The target is a YfbR-like 5'-deoxynucleotidase from Enterobacterales.

Target sequence: MSNSNFGFLALALRQRLIKRWSLMHSVQPESVLEHSAVVTLLSYLAGNIAIQQGKSVDLAVMLAHASLHDAAEVLCSDVVTPVKKANAVLQREFERLEKAAEDKLIQTLPEELQDAVAIAFAPGGYEQSLVKACDTYSAYIKLNRPGNPGD

Starting minibinder sequence: MTYSEFKDKLLDKAAESGDKEEFFIKNPIYSLVLAVNFGEKEDDDEVSEEEVDEALDIAEELVNKLKEKLKKENQ

Predicted starting complex, target first:
């Protein structure tokens, strides 16, 4: 199975099949791939705003991270994401599983691409923190959009 | 207050007012500027009133510039 039938791109594109339920239901639920595209767009805008404020930002690294940050969910279910804050032990175990899933995804790449993608999964620094903040604030944008129940 | 408490207050405020477009609901500029200014904060980090006010001032300036462009189409 692992040698001939699955490559990184085929696995990563399965993100379009995982629906997100952590932001409340809506008329048209968002897939993991759609969410990643939204976060990437927000990250591009936030990175440019940071540059205009005089901050040093590596946009290429930042955008690579944003585009790939949830790819491991194709190997880890995200159905339990709304409950992973229930306690610190559970949260740490989900993070460990995500790291292992990222490592497996990297192994499906040609060796020439593995280092770059490994950096993109965990670049560190302001770039990683800014993408995380963009992910967090994307929820604020979605809470009161047309089509959400209750509004 | 902690950064986590600040984020919770933003969510509570957005839920209480459906018409706060410039700040919480329909103004992605606020979200982007807050992400830029607080992007390195961890949940337990403190955020001062001064830091919050400065970030909101930057966001309001950008929103006002957008609103001025939109007004030109009505003149």
């Amino acid at each position: 199975m692992s040698n001939s039938n699955f490559g990184f791109l085929a696995l990563a594109l399965r993100q379009r099949l995982i629906k997100r339920w952590s932001l409340m239901h809506s008329v048209q639920p968002e897939s993991v791939l759609e969410h990643s595209a939204v976060v990437t767009l927000l990250s591009y805008l936030a990175g440019n705003i940071a540059i205009q404020q005089g901050k040093s930002v590596d946009l290429a690294v930042m955008l690579a991270h944003a585009s790939l940050h949830d790819a491991a969910e194709v190997l880890c279910s995200d159905v339990v994401t709304p409950v992973k804050k229930a306690n610190a032990v559970l949260q740490r175990e989900f993070e460990r599983l995500e790291k292992a899933a990222e490592d497996k995804l990297i192994q499906t790449l040609p060796e020439e691409l593995q280092d770059a993608v490994a950096i993109a999964f965990a670049p560190g620094g302001y770039e990683q923190s800014l993408v995380k903040a963009c992910d967090t604030y994307s929820a604020y944008i979605k809470l009161n959009r047309p089509g959400n129940p209750g509004d | 207050m902690t950064y986590s408490e600040f984020k919770d207050k933003l969510l509570d405020k957005a839920a209480e007012s459906g018409d706060k477009e410039e700040f919480f609901i329909k103004n992605p500029i606020y979200s982007l500027v807050l992400a830029v200014n607080f992007g390195e904060k961890e949940d337990d980090d403190e955020v001062s009133e001064e830091e919050v006010d400065e970030a909101l001032d930057i966001a309001e300036e950008l929103v006002n510039k957008l609103k001025e462009k939109l007004k030109k189409e009505n003149q």

All structures and binding changes described here were predicted by a computational model, not observed in experiments.

## Design 1: Asn27Leu/Gly39Pro

The predicted consequence of Asn27Leu/Gly39Pro was essentially preserved binding. In binder helix 2, Leu27 reached target Tyr140 and Asn144, where asparagine had made no lasting contact. In the following loop, Pro39 settled against target Tyr126 and Ser129. Binder Leu11, Asn37 and Glu40 lost contacts, however, which may have cancelled these gains. The starting design remained the running best.

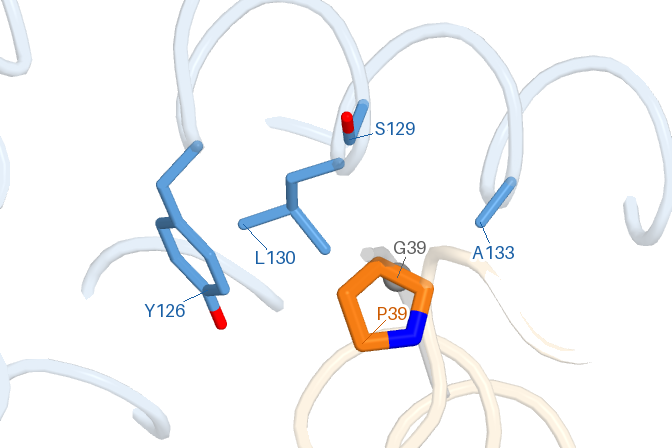
Gly39Pro beside target Tyr126 and Ser129, with the old residue in gray, the new one in orange and target residues in blue. Only one of the repeated predictions is pictured each time, with dashes for its possible hydrogen bonds; a bond that most other predictions lack is treated as absent in the text.

## Design 2: Lys7Leu/Ile25Leu/Leu32Val/Ala35Leu

Modeling suggested that, upon Lys7Leu/Ile25Leu/Leu32Val/Ala35Leu, the binder lost affinity for the target. In helix 2, Leu32 had covered a hydrophobic patch of target Leu42, Leu45, Ala46 and Ile49, while Ala35 lay against target Ala133 and Tyr137. Shortening one and enlarging the other may have spoiled the fit, but the variant could not be placed reliably enough to tell.

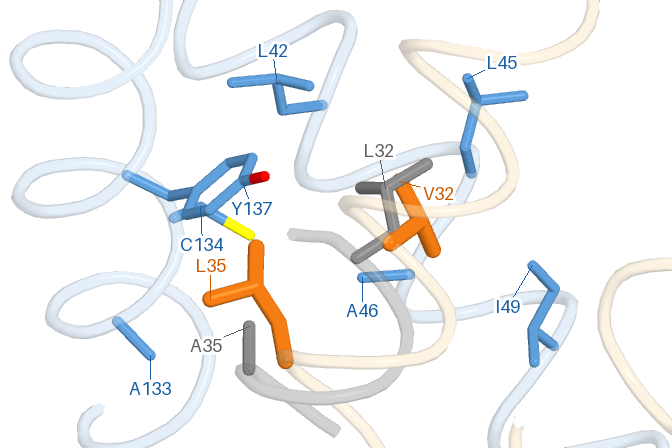
Leu32Val/Ala35Leu with target Leu42, Leu45, Ile49, Ala133 and Tyr137.

## Design 3: Leu11Val/Asn37Ala

Versus the running best, Leu11Val/Asn37Ala was predicted to bind about equally well. In helix 1, Val11 kept leucine's contact with target Tyr140 and added Leu143, while binder Tyr3, Lys7 and Leu10 gained packing nearby. Ala37 gave up asparagine's hydrogen bond to target Gln53, so that bond seemed dispensable, at least alongside the extra packing. Neither mutation was kept.

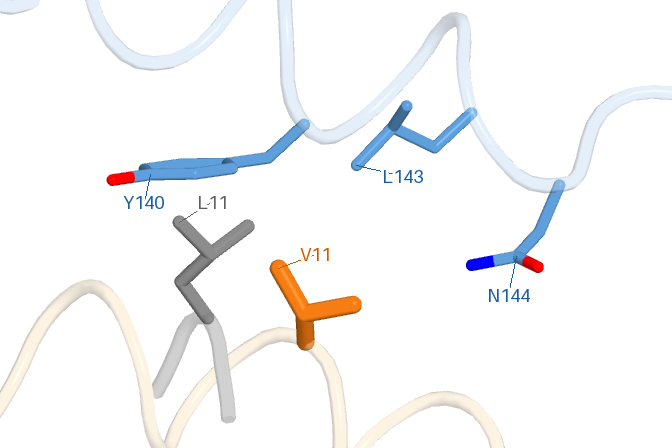
Leu11Val near target Tyr140, Leu143 and Asn144.

## Design 4: Ser31Met/Ala35Tyr

Ser31Met/Ala35Tyr resulted in weaker predicted binding. Both original side chains were small and lay against target Tyr137, with Ser31 also meeting target Ile141. No dependable complex emerged, but the added bulk plausibly kept helix 2 from approaching as closely.

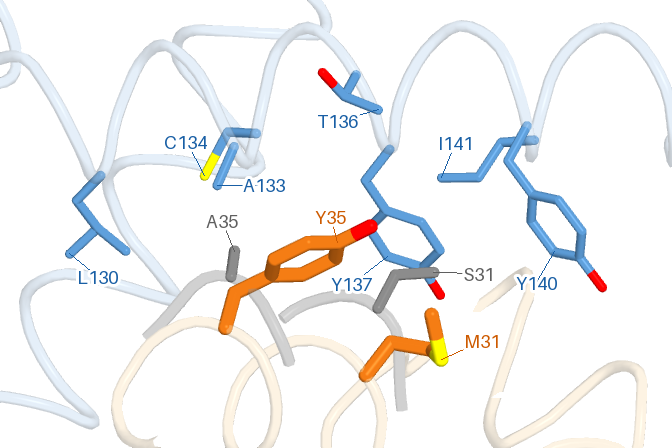
Ser31Met/Ala35Tyr with target Ala133, Tyr137 and Ile141.

## Design 5: Lys7Arg/Leu10Val/Val36Phe/Leu70Phe

Modeling indicated that Lys7Arg/Leu10Val/Val36Phe/Leu70Phe cost the binder affinity. Of the residues replaced, only Val36 in helix 2 had been firmly engaged: its side chain nestled among target Ala46, Ile49 and Ala50, and its backbone hydrogen-bonded to target Tyr126. A phenyl ring may have been too large there, although the variant's placement was uncertain and the other mutations could have contributed.

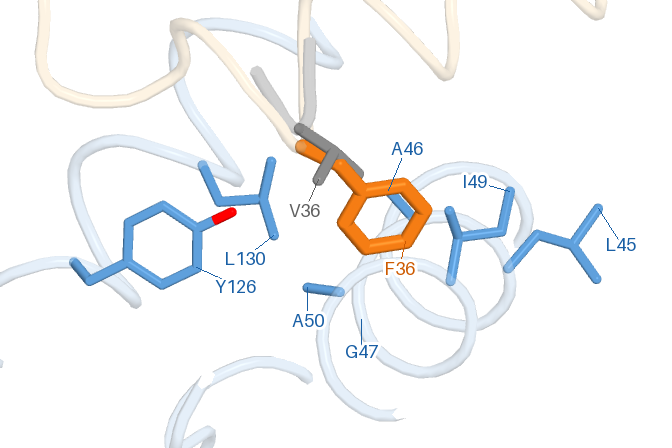
Val36Phe laid onto the running best's pose, near target Ala46, Ile49, Ala50 and Tyr126.

## Design 6: Phe24Ile/Ile25Leu/Ala35Val/Val36His

Compared with the running best, Phe24Ile/Ile25Leu/Ala35Val/Val36His was expected to bind worse. Binder positions 24 and 25 had lacked stable target contacts, so suspicion fell on 35 and 36. Valine added branching near target Ala133, and histidine brought a polar ring to a largely nonpolar site. The model gave no trustworthy arrangement to confirm either explanation.

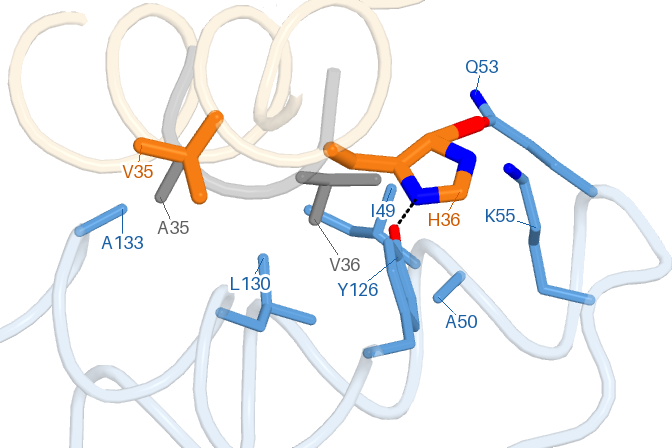
Ala35Val/Val36His with target Ile49, Ala50, Tyr126 and Ala133.

## Design 7: Lys7Asn/Leu11Phe

The computed consequence of Lys7Asn/Leu11Phe was weakened binding. In helix 1, Lys7 had grazed target Tyr137 and Tyr140, and Leu11 had rested on Tyr140. Asparagine lacks the long aliphatic stem that lysine can lay against an aromatic ring, but with the variant's position unresolved, the contacts did not establish a cause.

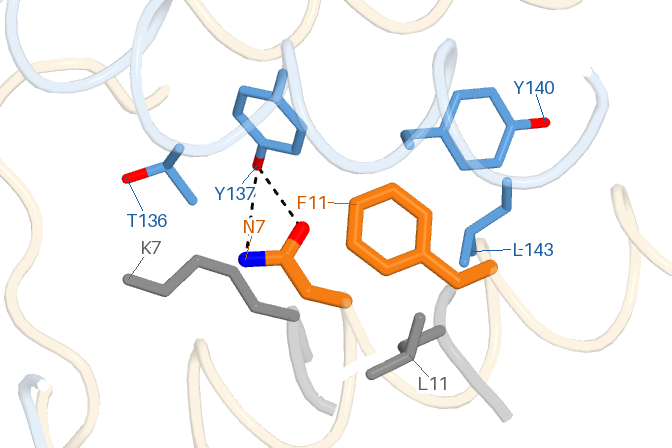
Lys7Asn/Leu11Phe beside target Tyr137, Tyr140 and Leu143.

## Design 8: Phe24Tyr/Val36Ile

Upon Phe24Tyr/Val36Ile, the binder lost affinity in the model. Isoleucine preserves valine's branched, hydrophobic character and adds only one carbon, yet no convincing complex formed. This suggested a tight space among target Ala46, Ile49 and Ala50, though an indirect effect of binder Tyr24 could not be excluded.

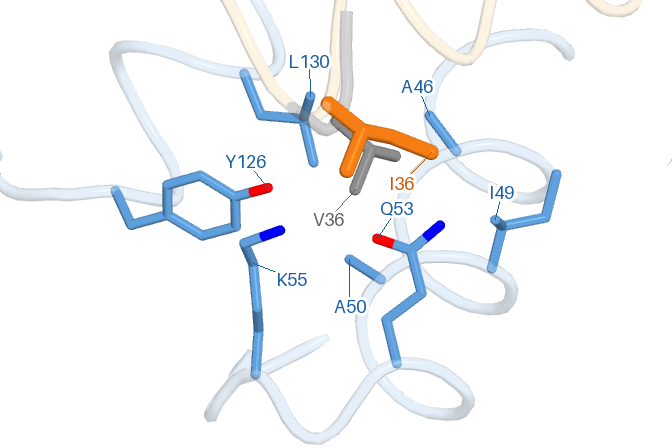
Val36Ile among target Ala46, Ile49, Ala50 and Tyr126.

## Design 9: Phe6Ala/Leu10Phe/Leu11Phe/Ile25Met

Against the running best, Phe6Ala/Leu10Phe/Leu11Phe/Ile25Met was predicted to bind about as well. None of the new side chains engaged the target consistently, and position 11 lost its contact with target Tyr140. Binder Ser31 and Ala35 also shed some packing, while Glu40 gained contact with target Ser129. The tolerance of Phe11 here hinted that Lys7Asn had been the greater liability in design 7. The mutations were not retained.

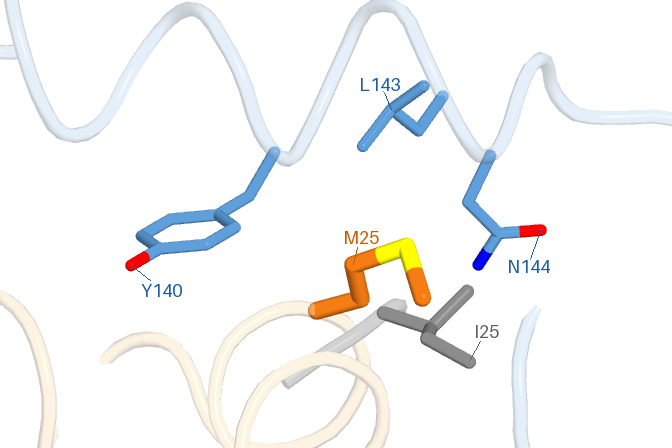
Ile25Met shown with target Tyr140, Leu143 and Asn144.

## Design 10: Ile25Gln/Asn37Tyr

The modeled effect of Ile25Gln/Asn37Tyr was weaker binding. Asn37, late in helix 2, had hydrogen-bonded to target Gln53, whereas Ile25 had no regular partner on the target. Since alanine had been tolerated at 37, tyrosine's bulk was a likelier problem than the missing bond, although the new geometry remained uncertain.

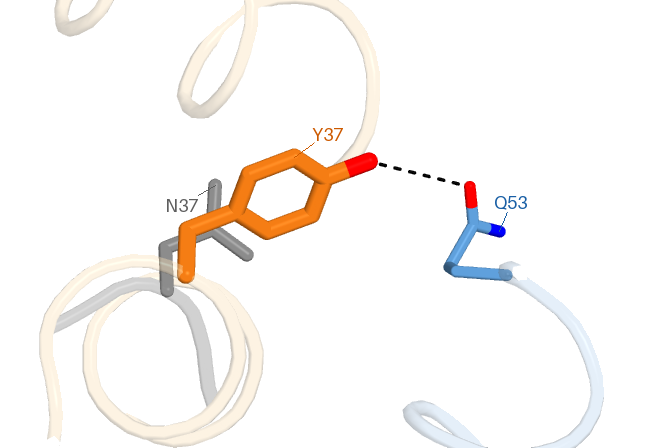
Asn37Tyr next to target Gln53.

## Design 11: Tyr3Phe/Leu32Asn

Modeling suggested that Tyr3Phe/Leu32Asn lowered affinity for the target. Phe3 in helix 1 lacked the hydroxyl of Tyr3, which had hydrogen-bonded to target Tyr137. Asn32 offered a polar amide to the target's hydrophobic patch around Leu45, and burying an amide without partners is costly. Either change could explain why the binder found no well-defined position.

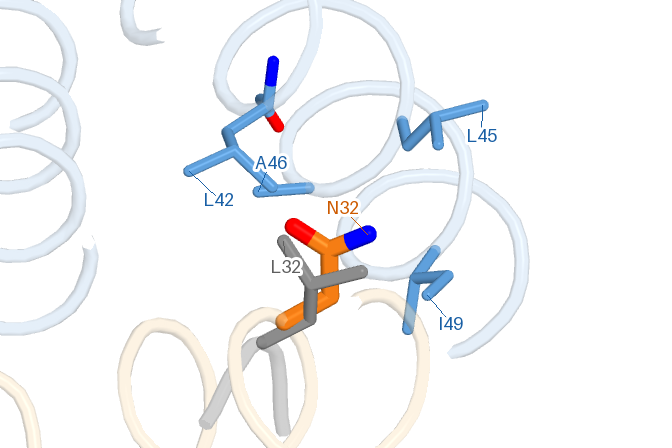
Leu32Asn with target Leu42, Leu45, Ala46 and Ile49.

## Design 12: Ile25Ser/Asn37Tyr

Versus the running best, Ile25Ser/Asn37Tyr was computed to bind worse. As in design 10, tyrosine displaced the hydrogen-bonding partner of target Gln53, and no reliable complex resulted. The repetition implicated Tyr37 without isolating it, because both designs also made binder position 25 polar, which might have affected the fold.

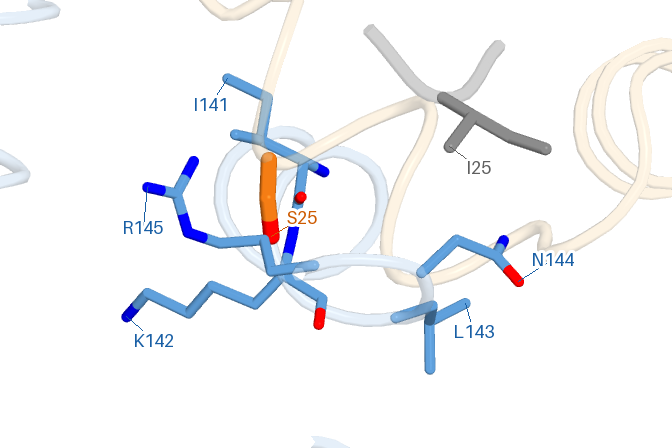
Ile25Ser laid onto the running best's pose, with target Ile141, Asn144 and Arg145.

## Design 13: Val36Arg/Lys41Ile

The predicted result of Val36Arg/Lys41Ile was weakened binding. Lys41, in the binder's loop, had held no persistent target contact, making Arg36 the likelier cause. A long, charged side chain would be poorly suited to valine's site among target Ala46, Ile49 and Ala50, though the model could not settle where this variant sat.

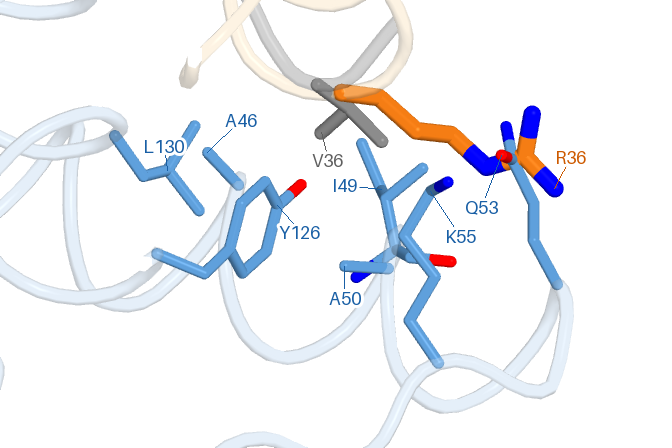
Val36Arg superimposed on the running best's pose, among target Ala46, Ile49, Ala50 and Lys55.

## Design 14: Ile25Thr/Pro28Leu/Gly39Asn/Glu40Leu

Modeling suggested that, upon Ile25Thr/Pro28Leu/Gly39Asn/Glu40Leu, the binder roughly retained its affinity. Leu28 in helix 2 turned proline's glancing contact with target Ile141 into proper packing, and Asn39 lay against target Tyr126 and Ser129. In exchange, position 40 lost target Tyr126 and binder Leu11 lost target Tyr140. Gains and losses apparently balanced, and the starting design remained the running best.

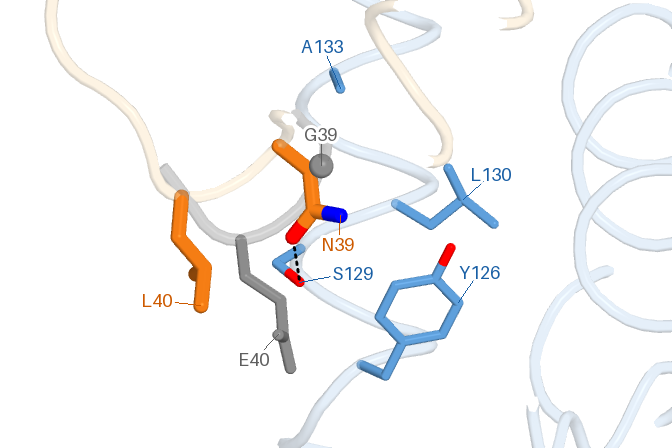
Gly39Asn/Glu40Leu near target Tyr126, Ser129 and Leu130.

## Design 15: Tyr3Leu/Pro28Asp/Ala35Ile/Gly39Pro

Versus the running best, Tyr3Leu/Pro28Asp/Ala35Ile/Gly39Pro was predicted to bind better. The binder shifted on the target, and Asp28 formed a salt bridge with target Arg145 and a hydrogen bond to Tyr137. Ile35 added target Cys134 to alanine's contacts, Pro39 met target Tyr126, Ser129 and Leu130, and binder Glu40 gained a hydrogen bond to that serine.

These gains appeared to outweigh the loss of Tyr3's hydrogen bond and of some packing by binder Leu11, Ser31 and Leu34. The new charge pair was an attractive explanation, but no mutation was tested alone. All four were carried forward as the running best.

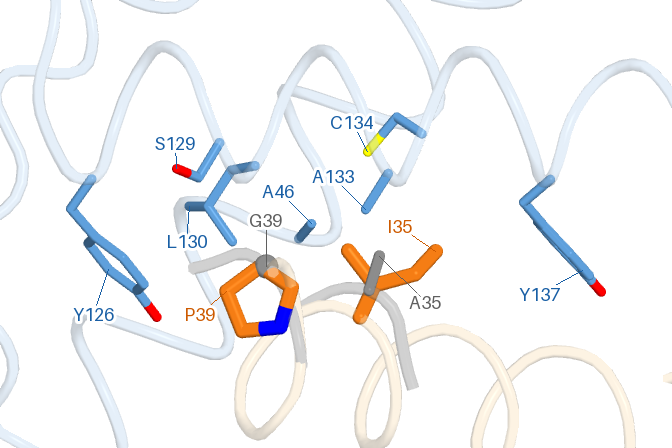
Ala35Ile/Gly39Pro with target Tyr126, Ser129, Leu130, Ala133, Cys134 and Tyr137.

## Design 16: Val33Ser/Asn37Glu/Glu40Thr/Leu62Val

The computed consequence of Val33Ser/Asn37Glu/Glu40Thr/Leu62Val was greatly weakened binding. Binder Asn37 and Glu40 had hydrogen-bonded to target Gln53 and Ser129, respectively. Leu62 in helix 3 had leaned on target Ile49, which Val33 also brushed. Disturbing polar and hydrophobic contacts together may have been too much, but no credible complex was available to apportion the loss.

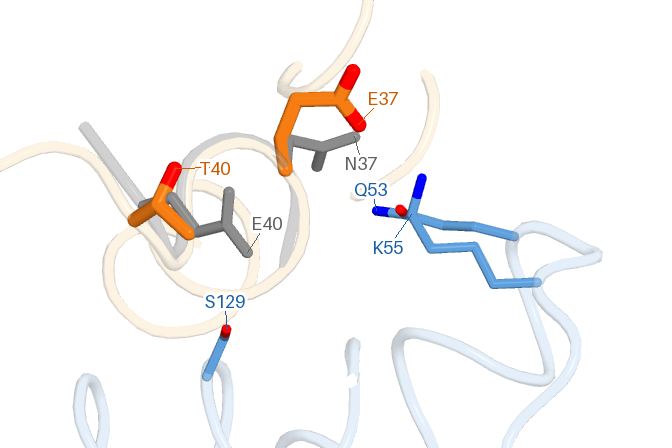
Asn37Glu/Glu40Thr with target Gln53, Lys55 and Ser129.

## Design 17: Asp28Glu/Ser31Leu/Leu32Phe/Glu40Val

According to the model, Asp28Glu/Ser31Leu/Leu32Phe/Glu40Val reduced the binder's affinity. Glu28 kept the negative charge yet lost aspartate's links to target Arg145 and Tyr137, suggesting that side-chain length mattered too. Leu31 and Val40 gave up hydrogen bonds to target Tyr137 and Ser129, respectively. Leu31 and Phe32 reached more hydrophobic target residues, and binder Lys7 gained a hydrogen bond to target Tyr137, but this apparently did not compensate.

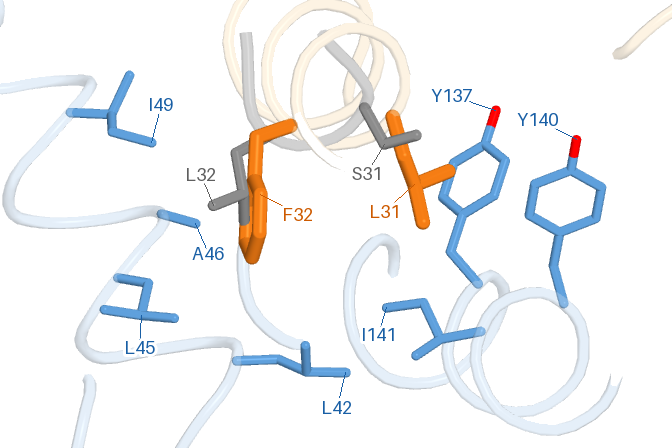
Ser31Leu/Leu32Phe with target Leu42, Leu45, Ile49, Tyr137 and Ile141.

## Design 18: Asn27Leu/Asp28Trp/Ser31Met/Val36Leu

Relative to the running best, Asn27Leu/Asp28Trp/Ser31Met/Val36Leu was predicted to bind far worse. Trp28 removed the charge that had paired with target Arg145, Met31 replaced a serine hydrogen-bonded to target Tyr137, and Leu36 enlarged the side chain facing target Ala46 and Ala50. Lost polar contacts and crowding were both plausible causes, though the binder could not be positioned with any certainty.

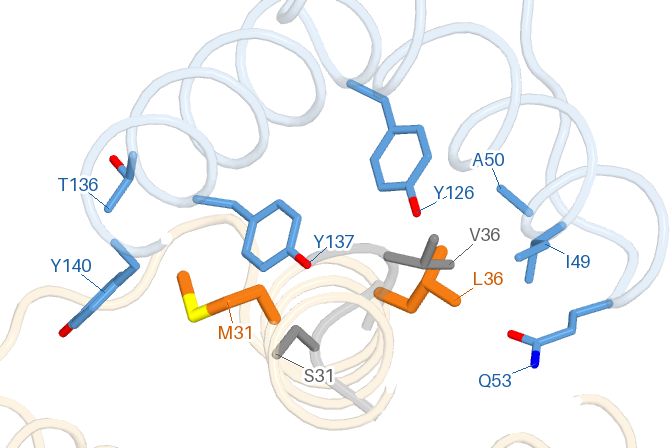
Ser31Met/Val36Leu near target Ile49, Ala50, Tyr126 and Tyr137.

## Design 19: Asn27Leu/Ile35Ala

The predicted consequence of Asn27Leu/Ile35Ala was greatly strengthened binding. Where Asn27 had only skimmed the target, Leu27 fitted against its Tyr140, Ile141 and Asn144. The restored Ala35 kept contact with target Ala133 and Tyr137 but released Cys134. In helix 1, Lys7 gained packing against target Tyr137 and Tyr140, and Leu11 against Asn144. Binder Asp28 lost its hydrogen bond but kept its salt bridge, and Pro39 no longer reached target Leu130.

Leu27, Ala35 and Pro39 had already coincided in design 1 without benefit, so their value seemed to depend on Asp28, Leu3 or both. Perhaps the salt bridge held helix 2 where leucine could pack well, while alanine let it sit close. Both mutations were kept.

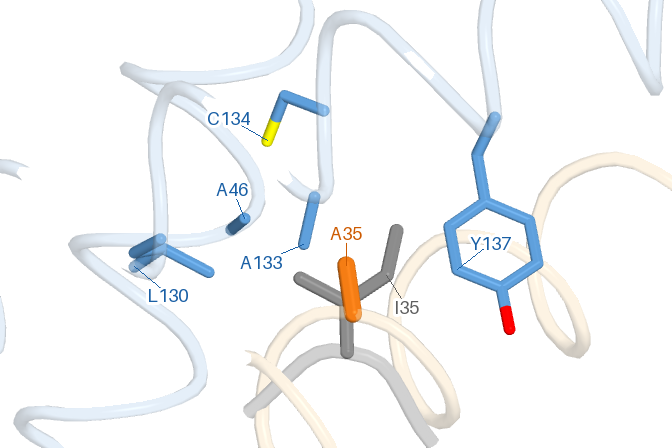
Ile35Ala beside target Ala133, Cys134 and Tyr137.

## The final design and what the target favored

Design 19 was the overall best, with far better predicted binding than the start. It carried Tyr3Leu/Asn27Leu/Pro28Asp/Gly39Pro, position 35 having returned to alanine.

Final sequence: MTLSEFKDKLLDKAAESGDKEEFFIKLDIYSLVLAVNFPEKEDDDEVSEEEVDEALDIAEELVNKLKEKLKKENQ

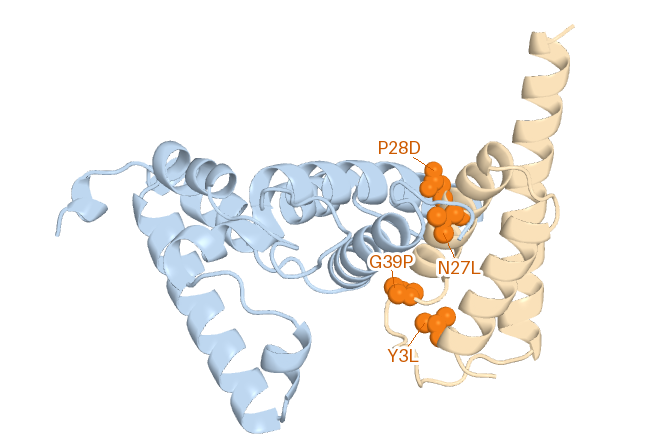
The final complex, with the target in pale blue, the binder in pale orange and side chains that differ from the start as orange spheres.

The predictions favored an interface carried by binder helix 2. Its hydrophobic center paired leucine at 32 with target Leu42, Leu45, Ala46 and Ile49, and valine at 36 with the adjoining site around Ala50. Small residues, serine at 31 and alanine at 35, suited the surface around target Tyr137, although isoleucine could also be accommodated at 35. The best combination added a hydrophobic leucine at 27, against target Tyr140 and Ile141, and a short, acidic aspartate at 28, opposite target Arg145.

Around this center, the favored binder used Lys7 and Leu11 to cover target Tyr140, Asn37 to hydrogen-bond with target Gln53, and Pro39 and Glu40 to engage the surface around target Ser129. From helix 3, Ile58 and Leu62 rested on target Gln53 and Ile49, respectively.

The predictions disfavored designs with anything larger than valine at 36, a smaller, polar or aromatic replacement at 32, bulk at 31, tyrosine at 37, or a substitute for Lys7 or Asp28. Because every design changed several residues, these preferences remained inferences. Together they pointed toward closely fitted side chains with well-placed polar partners, and away from simply adding hydrophobic bulk.